# Side-chain swaps in a nanobody against a thioesterase domain

The target was a thioesterase domain-containing protein from Pseudomonadota, and the binder was a 115-residue nanobody (VHH).

Target sequence: MAIWFTDYSDLDLNQGYVGLDKHLEIEFLELGEDYLRAKMPVNENTKQPMGLLHGGASCVLAESVASFAAFLCIDPKLKTVVGLNLYASHLKSAKSGYVFGKAKPKHIGKSTSVWEVEITNEKDELITLVEFTAMHKDIKK

Starting nanobody sequence: QLQLVESGGGLVQAGGSMRLSCAASRELLLNEVGWHRQAPGKQRELVAKIYLKDIEYADSVKGRFTISRDNTKNTVYLQMNSLKVEDTAVYYCAALNNRRGIEYWGQGTQVTVSS

A model of the two together, with the target as the first chain:
Amino acid sequence: MAIWFTDYSDLDLNQGYVGLDKHLEIEFLELGEDYLRAKMPVNENTKQPMGLLHGGASCVLAESVASFAAFLCIDPKLKTVVGLNLYASHLKSAKSGYVFGKAKPKHIGKSTSVWEVEITNEKDELITLVEFTAMHKDIKK
Amino acid sequence: QLQLVESGGGLVQAGGSMRLSCAASRELLLNEVGWHRQAPGKQRELVAKIYLKDIEYADSVKGRFTISRDNTKNTVYLQMNSLKVEDTAVYYCAALNNRRGIEYWGQGTQVTVSS
């Protein structure tokens, strides 16, 4: 059985595509039983000055995929998600193509969840490893 | 991106029934979807809303109106029974994406209840 709040098999993962996700062209790809995947291009908007994928852009991809995964685990009528912590290790550079973020849970609690995000290139080589902590906050009425 | 189109409005005699439809261009699974209405000279008010399994009605329509949805058609319905002249208004469909903080509105459909 999936870890999500309800059956999201028909969910449009990219509804309301705006803001930083849109600017960096982050696209959500797949919601599995216990993971969420997204991709981000290595292009003019995501590169650092020397032409390699910016480590900060990788962190945005990780935050976006992990925070959405966390959001899908909670009751969205009652709670929302904000980022609490993000720790990243940048292990390999990328020069072109796409990178892929896959968020999997390490812990899902009432008030917080902890996610591991593996960011890989098109050859499935690890580019960046991230641990992300989401805080589950009550929605004010 | 998400577009909402209302249909089904028109003229009906008091005591009659009418069903409004709100067709969405995309799925509404994570949207809080509601019907609102605005009578001449009045502020817009919530009539009914549906979010996942939860349904809420305004006191003035409880027992007479039913909100429902068909996720295979991306459509939300408002079944209006025992209509009163006071139900005359423009009815709007609205969908809120709480994660994105985005609210989508249809253009509205006129409902006129004659005595």

The site had three parts. A long target loop from F5 to V18 offered hydrophobic side chains, the acidic D10 and D12, the amide of Q15 and exposed backbone. A target helix presented F68, F71 and L72, and the loop after it carried P76 and K77.

In the starting design, the binder's CDR1 lay along target Y8 to Q15 and reached F71. CDR2 met target F5, P76 and K77, while CDR3 spanned the region around target G16 and the helix.

Numbering runs sequentially along each chain and follows no antibody scheme. All structures and binding effects described here were computed, not measured.

## 1. N98->D

N98->D in CDR3 left the nanobody a far weaker binder in the prediction. The asparagine had only grazed target P76, and with aspartate the complex could not be modelled reliably, so there were no new contacts to interpret. One possible reason is the cost of stripping water from a carboxylate beside a nonpolar proline ring. The starting design remained the running best.

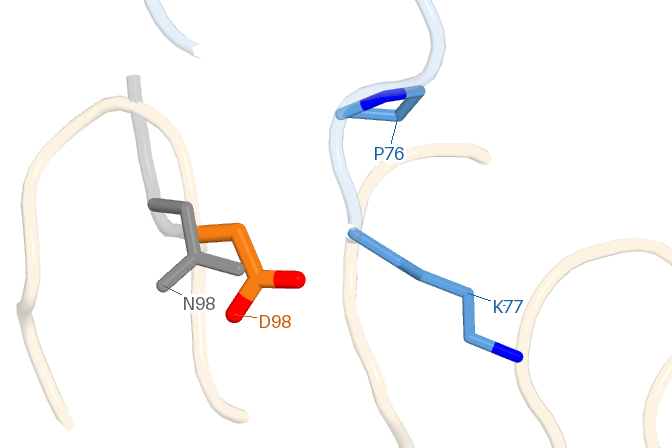
N98->D is shown near target P76 and K77, with the old side chain gray, the new one orange and target residues blue. Each close-up shows one of several predicted models, with close polar atoms joined by dashes; the description keeps to bonds found in a majority of the models.

## 2. R26->K and Y104->R

With R26->K in CDR1 and Y104->R in CDR3, the nanobody was expected to bind much as before. Binder R26 had formed a salt bridge with target D12, whereas lysine only brushed target Q15. Binder Y104 had lightly touched target Q15 and G16, and arginine found no lasting partner. Either the salt bridge contributed little or shifts elsewhere, including a new hydrogen bond from binder E27 to target Q15, compensated. Neither swap was kept.

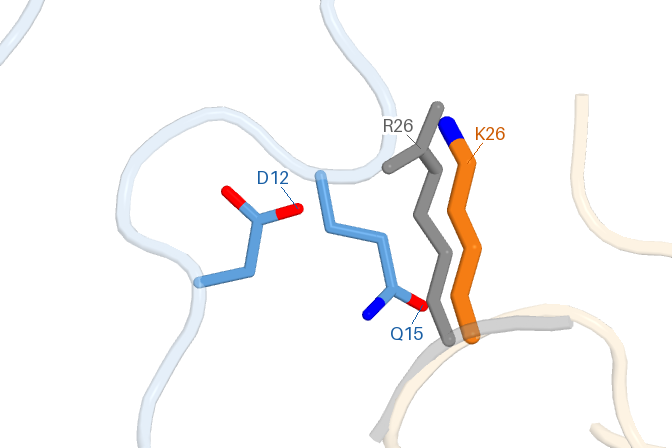
R26->K is shown with target D12 and Q15.

## 3. N98->L

Against the running best, N98->L in CDR3 was predicted to give a far better binder. Leucine rested against target P76, which asparagine had scarcely reached. CDR1 gained contacts too: binder L30 with target F68 and L72, and binder L29 with target D10. Leucine and aspartate are similar in shape, so their opposite outcomes suggested that this position favored a nonpolar side chain. This design became the running best.

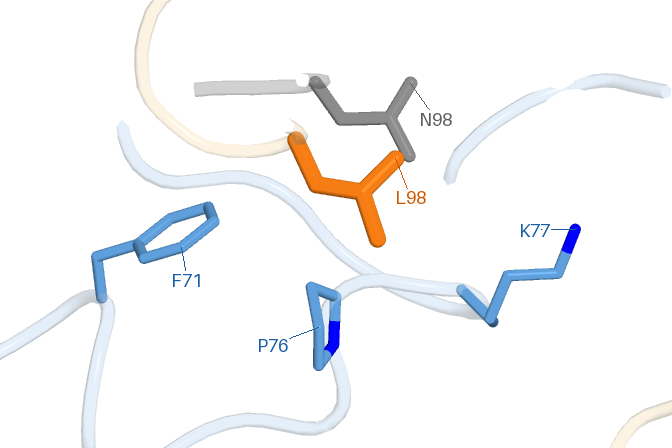
N98->L is shown with target F71, P76 and K77.

## 4. L29->N

The L29->N variant in CDR1 was predicted to perform worse than the running best. Leucine had nestled against target Y8, D10 and L11, and asparagine only skimmed them. A new contact between binder E27 and target D10 did not make up the difference. The amide was probably a poor substitute for hydrocarbon beside the target's tyrosine and leucine. Binder L29 stayed.

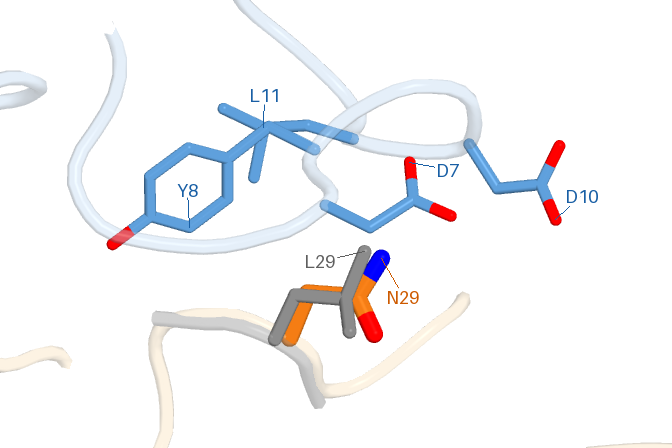
L29->N is shown with target D7, Y8, D10 and L11.

## 5. R99->Y

In the modelled complex, R99->Y in CDR3 was an affinity-enhancing change. Both side chains lay against target F68 and F71, but arginine's hydrogen bond to target S67 gave way to one from tyrosine to the F68 backbone. Binder R100 also gained hydrogen bonds to the backbone of target L13 and Q15. A neutral ring with a polar tip plausibly suited this aromatic surface better than a flexible, charged chain. The swap was carried forward.

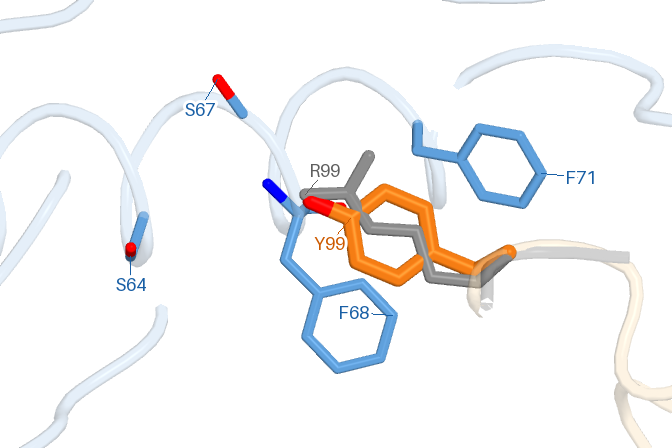
R99->Y is shown with target S64, S67, F68 and F71.

## 6. L52->R and Y104->F

L52->R in CDR2 and Y104->F in CDR3 together left the nanobody a stronger predicted binder. Arginine kept leucine's contact with target F5 and turned simple contact with target T6 into a hydrogen bond. Phenylalanine stayed against target Q15 but lacked the hydrogen bond that tyrosine had by then made to the target G16 backbone. Binder framework residue L2 also came against target Q15. Neither swap was tested alone, so the gain belonged to the pair, and both joined the running best.

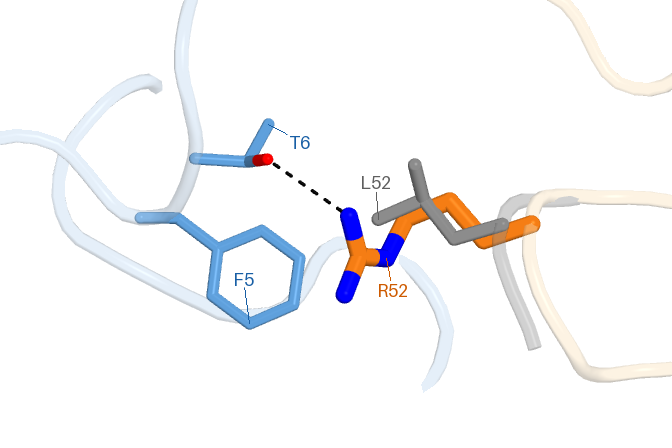
L52->R is shown with target F5 and T6.

## 7. E27->F

With E27->F in CDR1, the nanobody was expected to bind less avidly. Glutamate had touched target D10 and L11 and hydrogen-bonded to the D12 backbone. Phenylalanine retained only the D10 contact. A bulky ring unable to hydrogen-bond was probably a poor match for this stretch of exposed backbone, and the swap was dropped.

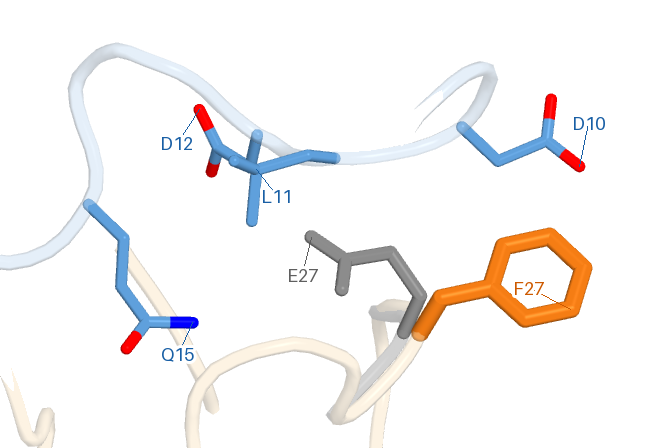
E27->F is shown with target D10, L11, D12 and Q15.

## 8. R26->D and I102->L

Against the running best, R26->D in CDR1 with I102->L in CDR3 was predicted to give a poorer binder. Aspartate hydrogen-bonded to target Q15, but it put a negative charge beside target D12 where there had been a salt bridge. Leucine touched target G16 and V18 just as isoleucine had. Elsewhere, binder L30 lost target F71 and binder N97 lost its bond to target Q15. Charge repulsion seemed the likelier cause, although the paired design could not establish that. Both swaps were discarded.

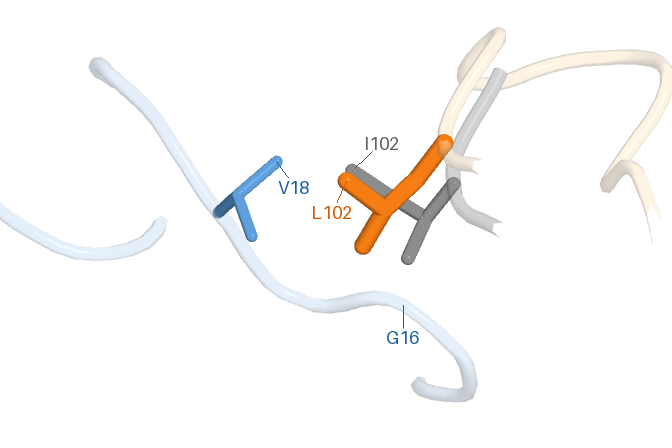
I102->L is shown with target G16 and V18.

## 9. N97->F

The N97->F variant in CDR3 performed worse than the running best in the prediction. Asparagine had hydrogen-bonded to target Q15, whereas phenylalanine simply leaned on Q15 and G16. Binder L30 gained contacts, but binder L2 left target Q15 and binder R100 lost its bond to the target L13 backbone. The ring may have crowded a region that depended on polar pairing. Binder N97 was retained.

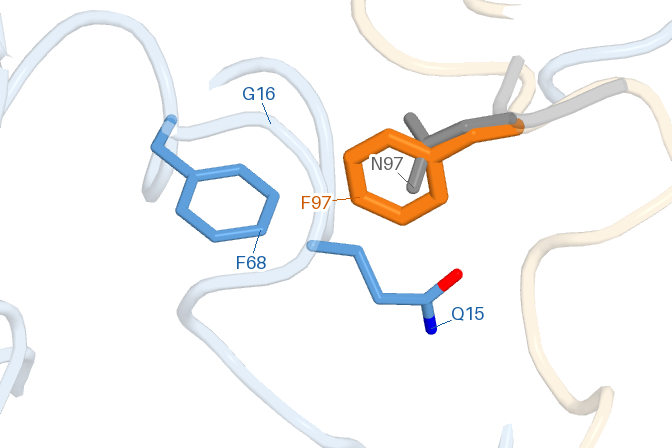
N97->F is shown with target Q15, G16 and F68.

## 10. D54->Q

D54->Q in CDR2 was computed to be roughly affinity-neutral. Both side chains rested against target K77. The salt bridge that aspartate had made in the starting design was no longer evident in the running best, which may explain why removing the charge mattered so little. The running best was unchanged.

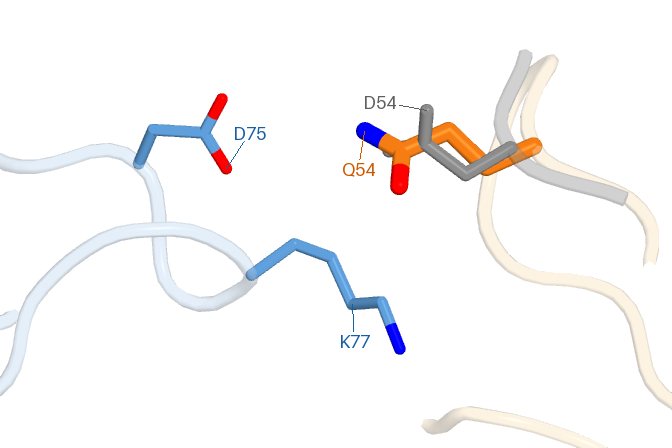
D54->Q is shown with target D75 and K77.

## 11. N31->Y

N31->Y in CDR1 left the nanobody a weaker predicted binder. Tyrosine touched target Q15 without reproducing asparagine's hydrogen bond to it. Binder N97 lost its own bond to that glutamine, and binder L30 exchanged target F71 for L11. Together with N97->F, this suggested that target Q15 was better served by small amides at these positions than by large rings. The swap was not kept.

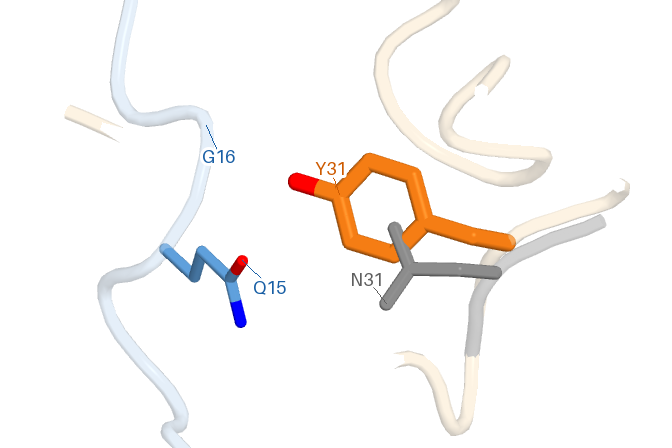
N31->Y is shown with target Q15 and G16.

## 12. Y99->I

With Y99->I in CDR3, the nanobody was expected to bind far less avidly. Isoleucine still touched target F68 and F71, but the hydrogen bond to the F68 backbone disappeared, and binder L30 again traded target F71 for L11. Hydrophobicity alone was apparently insufficient. Tyrosine and arginine both offered length, a flat face and a hydrogen-bonding group, all of which the short, branched isoleucine lacked. Binder Y99 stayed.

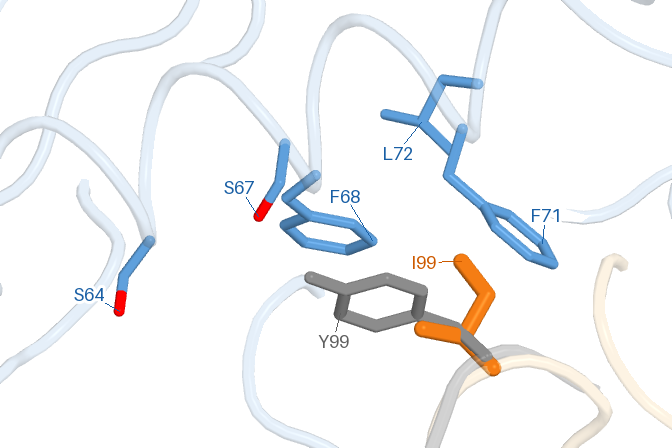
Y99->I is shown with target S64, S67, F68, F71 and L72.

## 13. Y51->W

Against the running best, Y51->W in CDR2 was predicted to leave binding essentially unchanged. Tryptophan preserved tyrosine's contacts with target P76 and K77 and also reached target F5, while binder D54 lost touch with target K77. Either aromatic side chain seemed adequate, and the wider reach brought no clear benefit. Tyrosine was retained.

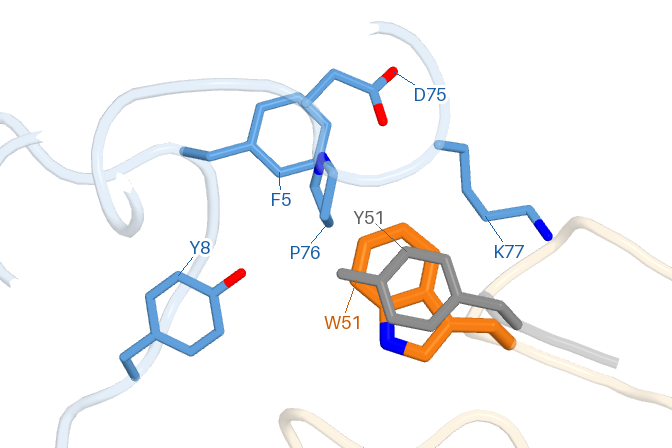
Y51->W is shown with target F5, Y8, D75, P76 and K77.

## 14. E27->N

The E27->N variant in CDR1 was predicted to perform on par with the running best. Glutamate's contacts with target D10 and L11 and its bond to the D12 backbone were replaced by a hydrogen bond to the D10 backbone. Unlike phenylalanine, asparagine preserved a polar link to this loop, which appeared to matter more than the charge or the exact partner. The running best kept its glutamate.

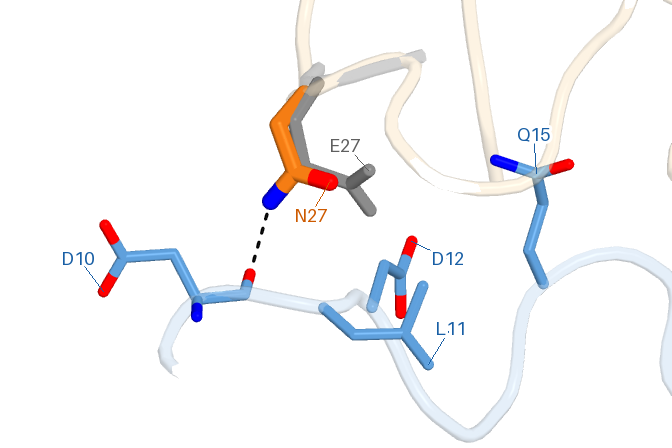
E27->N is shown with target D10, L11, D12 and Q15.

## 15. I102->S

In the modelled complex, I102->S in CDR3 was close to affinity-neutral. Isoleucine had covered target G16 and V18. The smaller serine no longer reached V18, but it stayed against G16 and hydrogen-bonded to its backbone. The polar gain may have offset the hydrophobic loss. The swap was not carried forward.

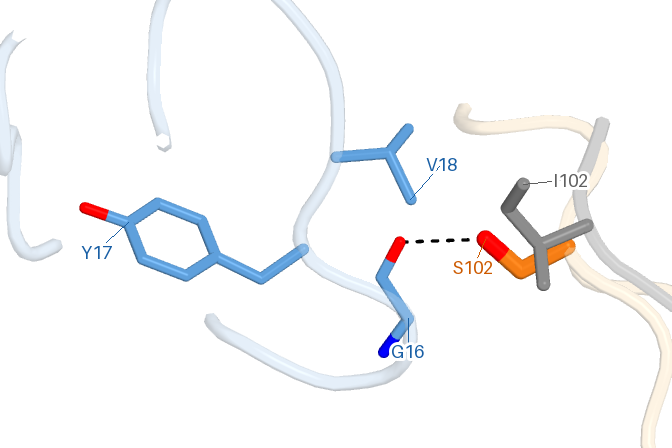
I102->S is shown with target G16, Y17 and V18.

## 16. E27->T

E27->T in CDR1 left the nanobody about as good a binder in the prediction. Threonine gave up glutamate's contact with target L11, but it still touched target D10 and hydrogen-bonded to the backbone of both D10 and D12. This supported the inference that several polar side chains could serve here if they engaged the loop backbone. The running best stood.

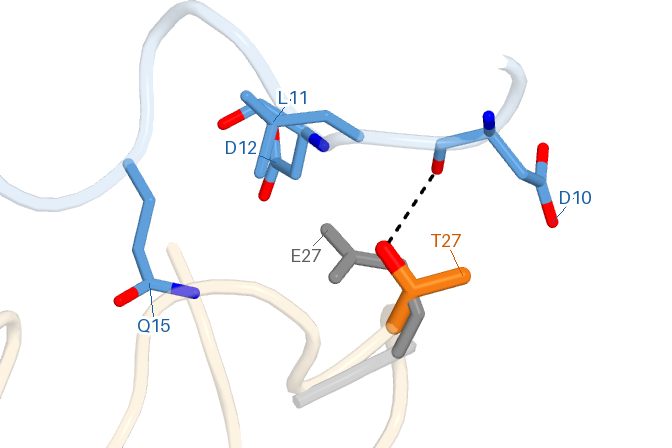
E27->T is shown with target D10, L11, D12 and Q15.

## 17. R52->N

With R52->N in CDR2, the nanobody was expected to bind less avidly. Arginine had lain against target F5 and hydrogen-bonded to target T6, whereas asparagine made no persistent contact with the target. Leucine had earlier touched both residues, so asparagine probably lacked both the reach of arginine and the nonpolar surface of leucine. Binder R52 was kept.

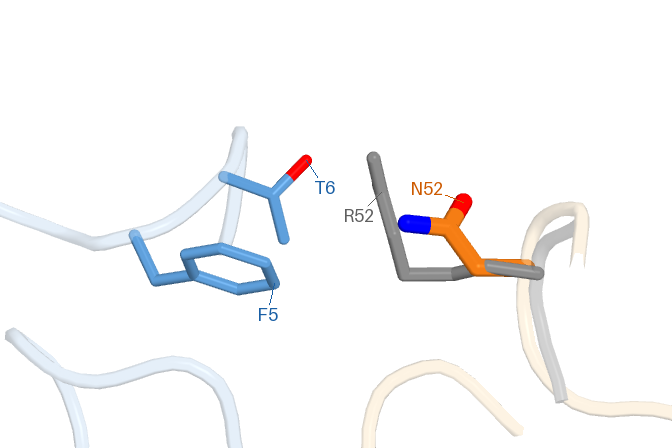
R52->N is shown with target F5 and T6.

## 18. R100->K

Against the running best, R100->K in CDR3 was predicted to leave binding about the same. Arginine had hydrogen-bonded to the backbone of target L13 and Q15 and touched N14 and G16. Lysine bonded to the backbone of target Q15 and G16 and remained against G16. Either long, positively charged donor seemed able to satisfy this loop, and arginine was retained.

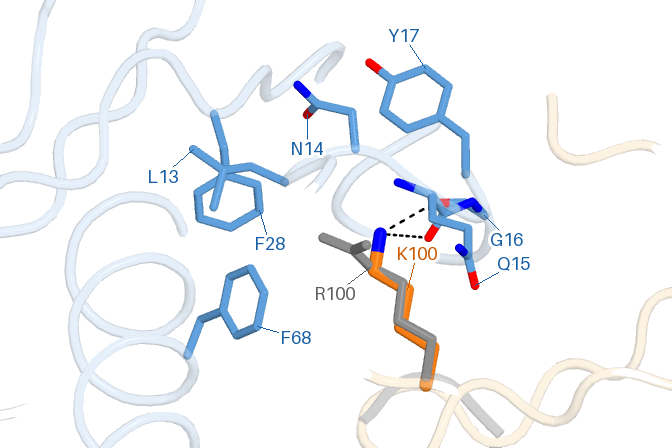
R100->K is shown with target residues including L13, N14, Q15 and G16.

## The best design and what the predictions favored

The best design overall came from design 6. It carried N98->L, R99->Y, L52->R and Y104->F, had a confidently modelled interface, and was predicted to bind far better than the start.

Final nanobody sequence: QLQLVESGGGLVQAGGSMRLSCAASRELLLNEVGWHRQAPGKQRELVAKIYRKDIEYADSVKGRFTISRDNTKNTVYLQMNSLKVEDTAVYYCAALNLYRGIEFWGQGTQVTVSS

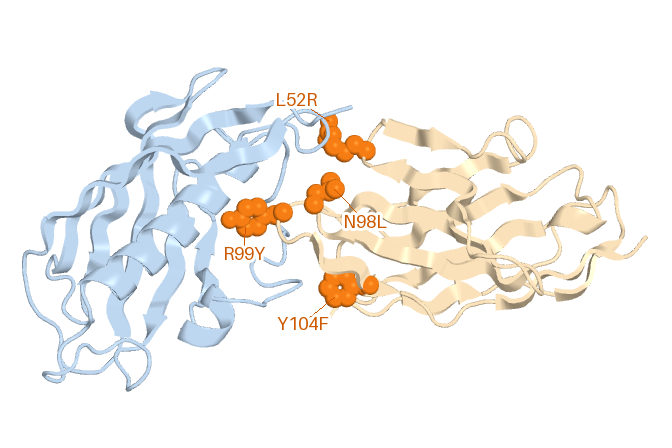
The whole final complex is shown with the target pale blue, the binder pale orange and the side chains that differ from the start as orange spheres.

The largest predicted effects lay in CDR3. The predictions favored nonpolar leucine at binder position 98 against target P76, and tyrosine at 99, where a ring with a hydroxyl met target F68 and F71. They also favored leucine at binder position 29 beside target Y8 and L11, and a side chain at 52, such as arginine, that could engage target F5 and T6.

Along the polar parts of the long target loop, the predictions favored hydrogen bonding: small amides at binder positions 31 and 97 for target Q15, and a polar side chain at 27 for the backbone. Either arginine or lysine served at binder position 100, and positions 51, 54 and 102 tolerated the single swaps tried.

On the binder, the predictions argued most strongly against aspartate at 98 and isoleucine at 99. They also disfavored aromatic rings at 27, 31 and 97, asparagine at 29 and 52, and, less certainly, a negative charge at 26 beside target D12.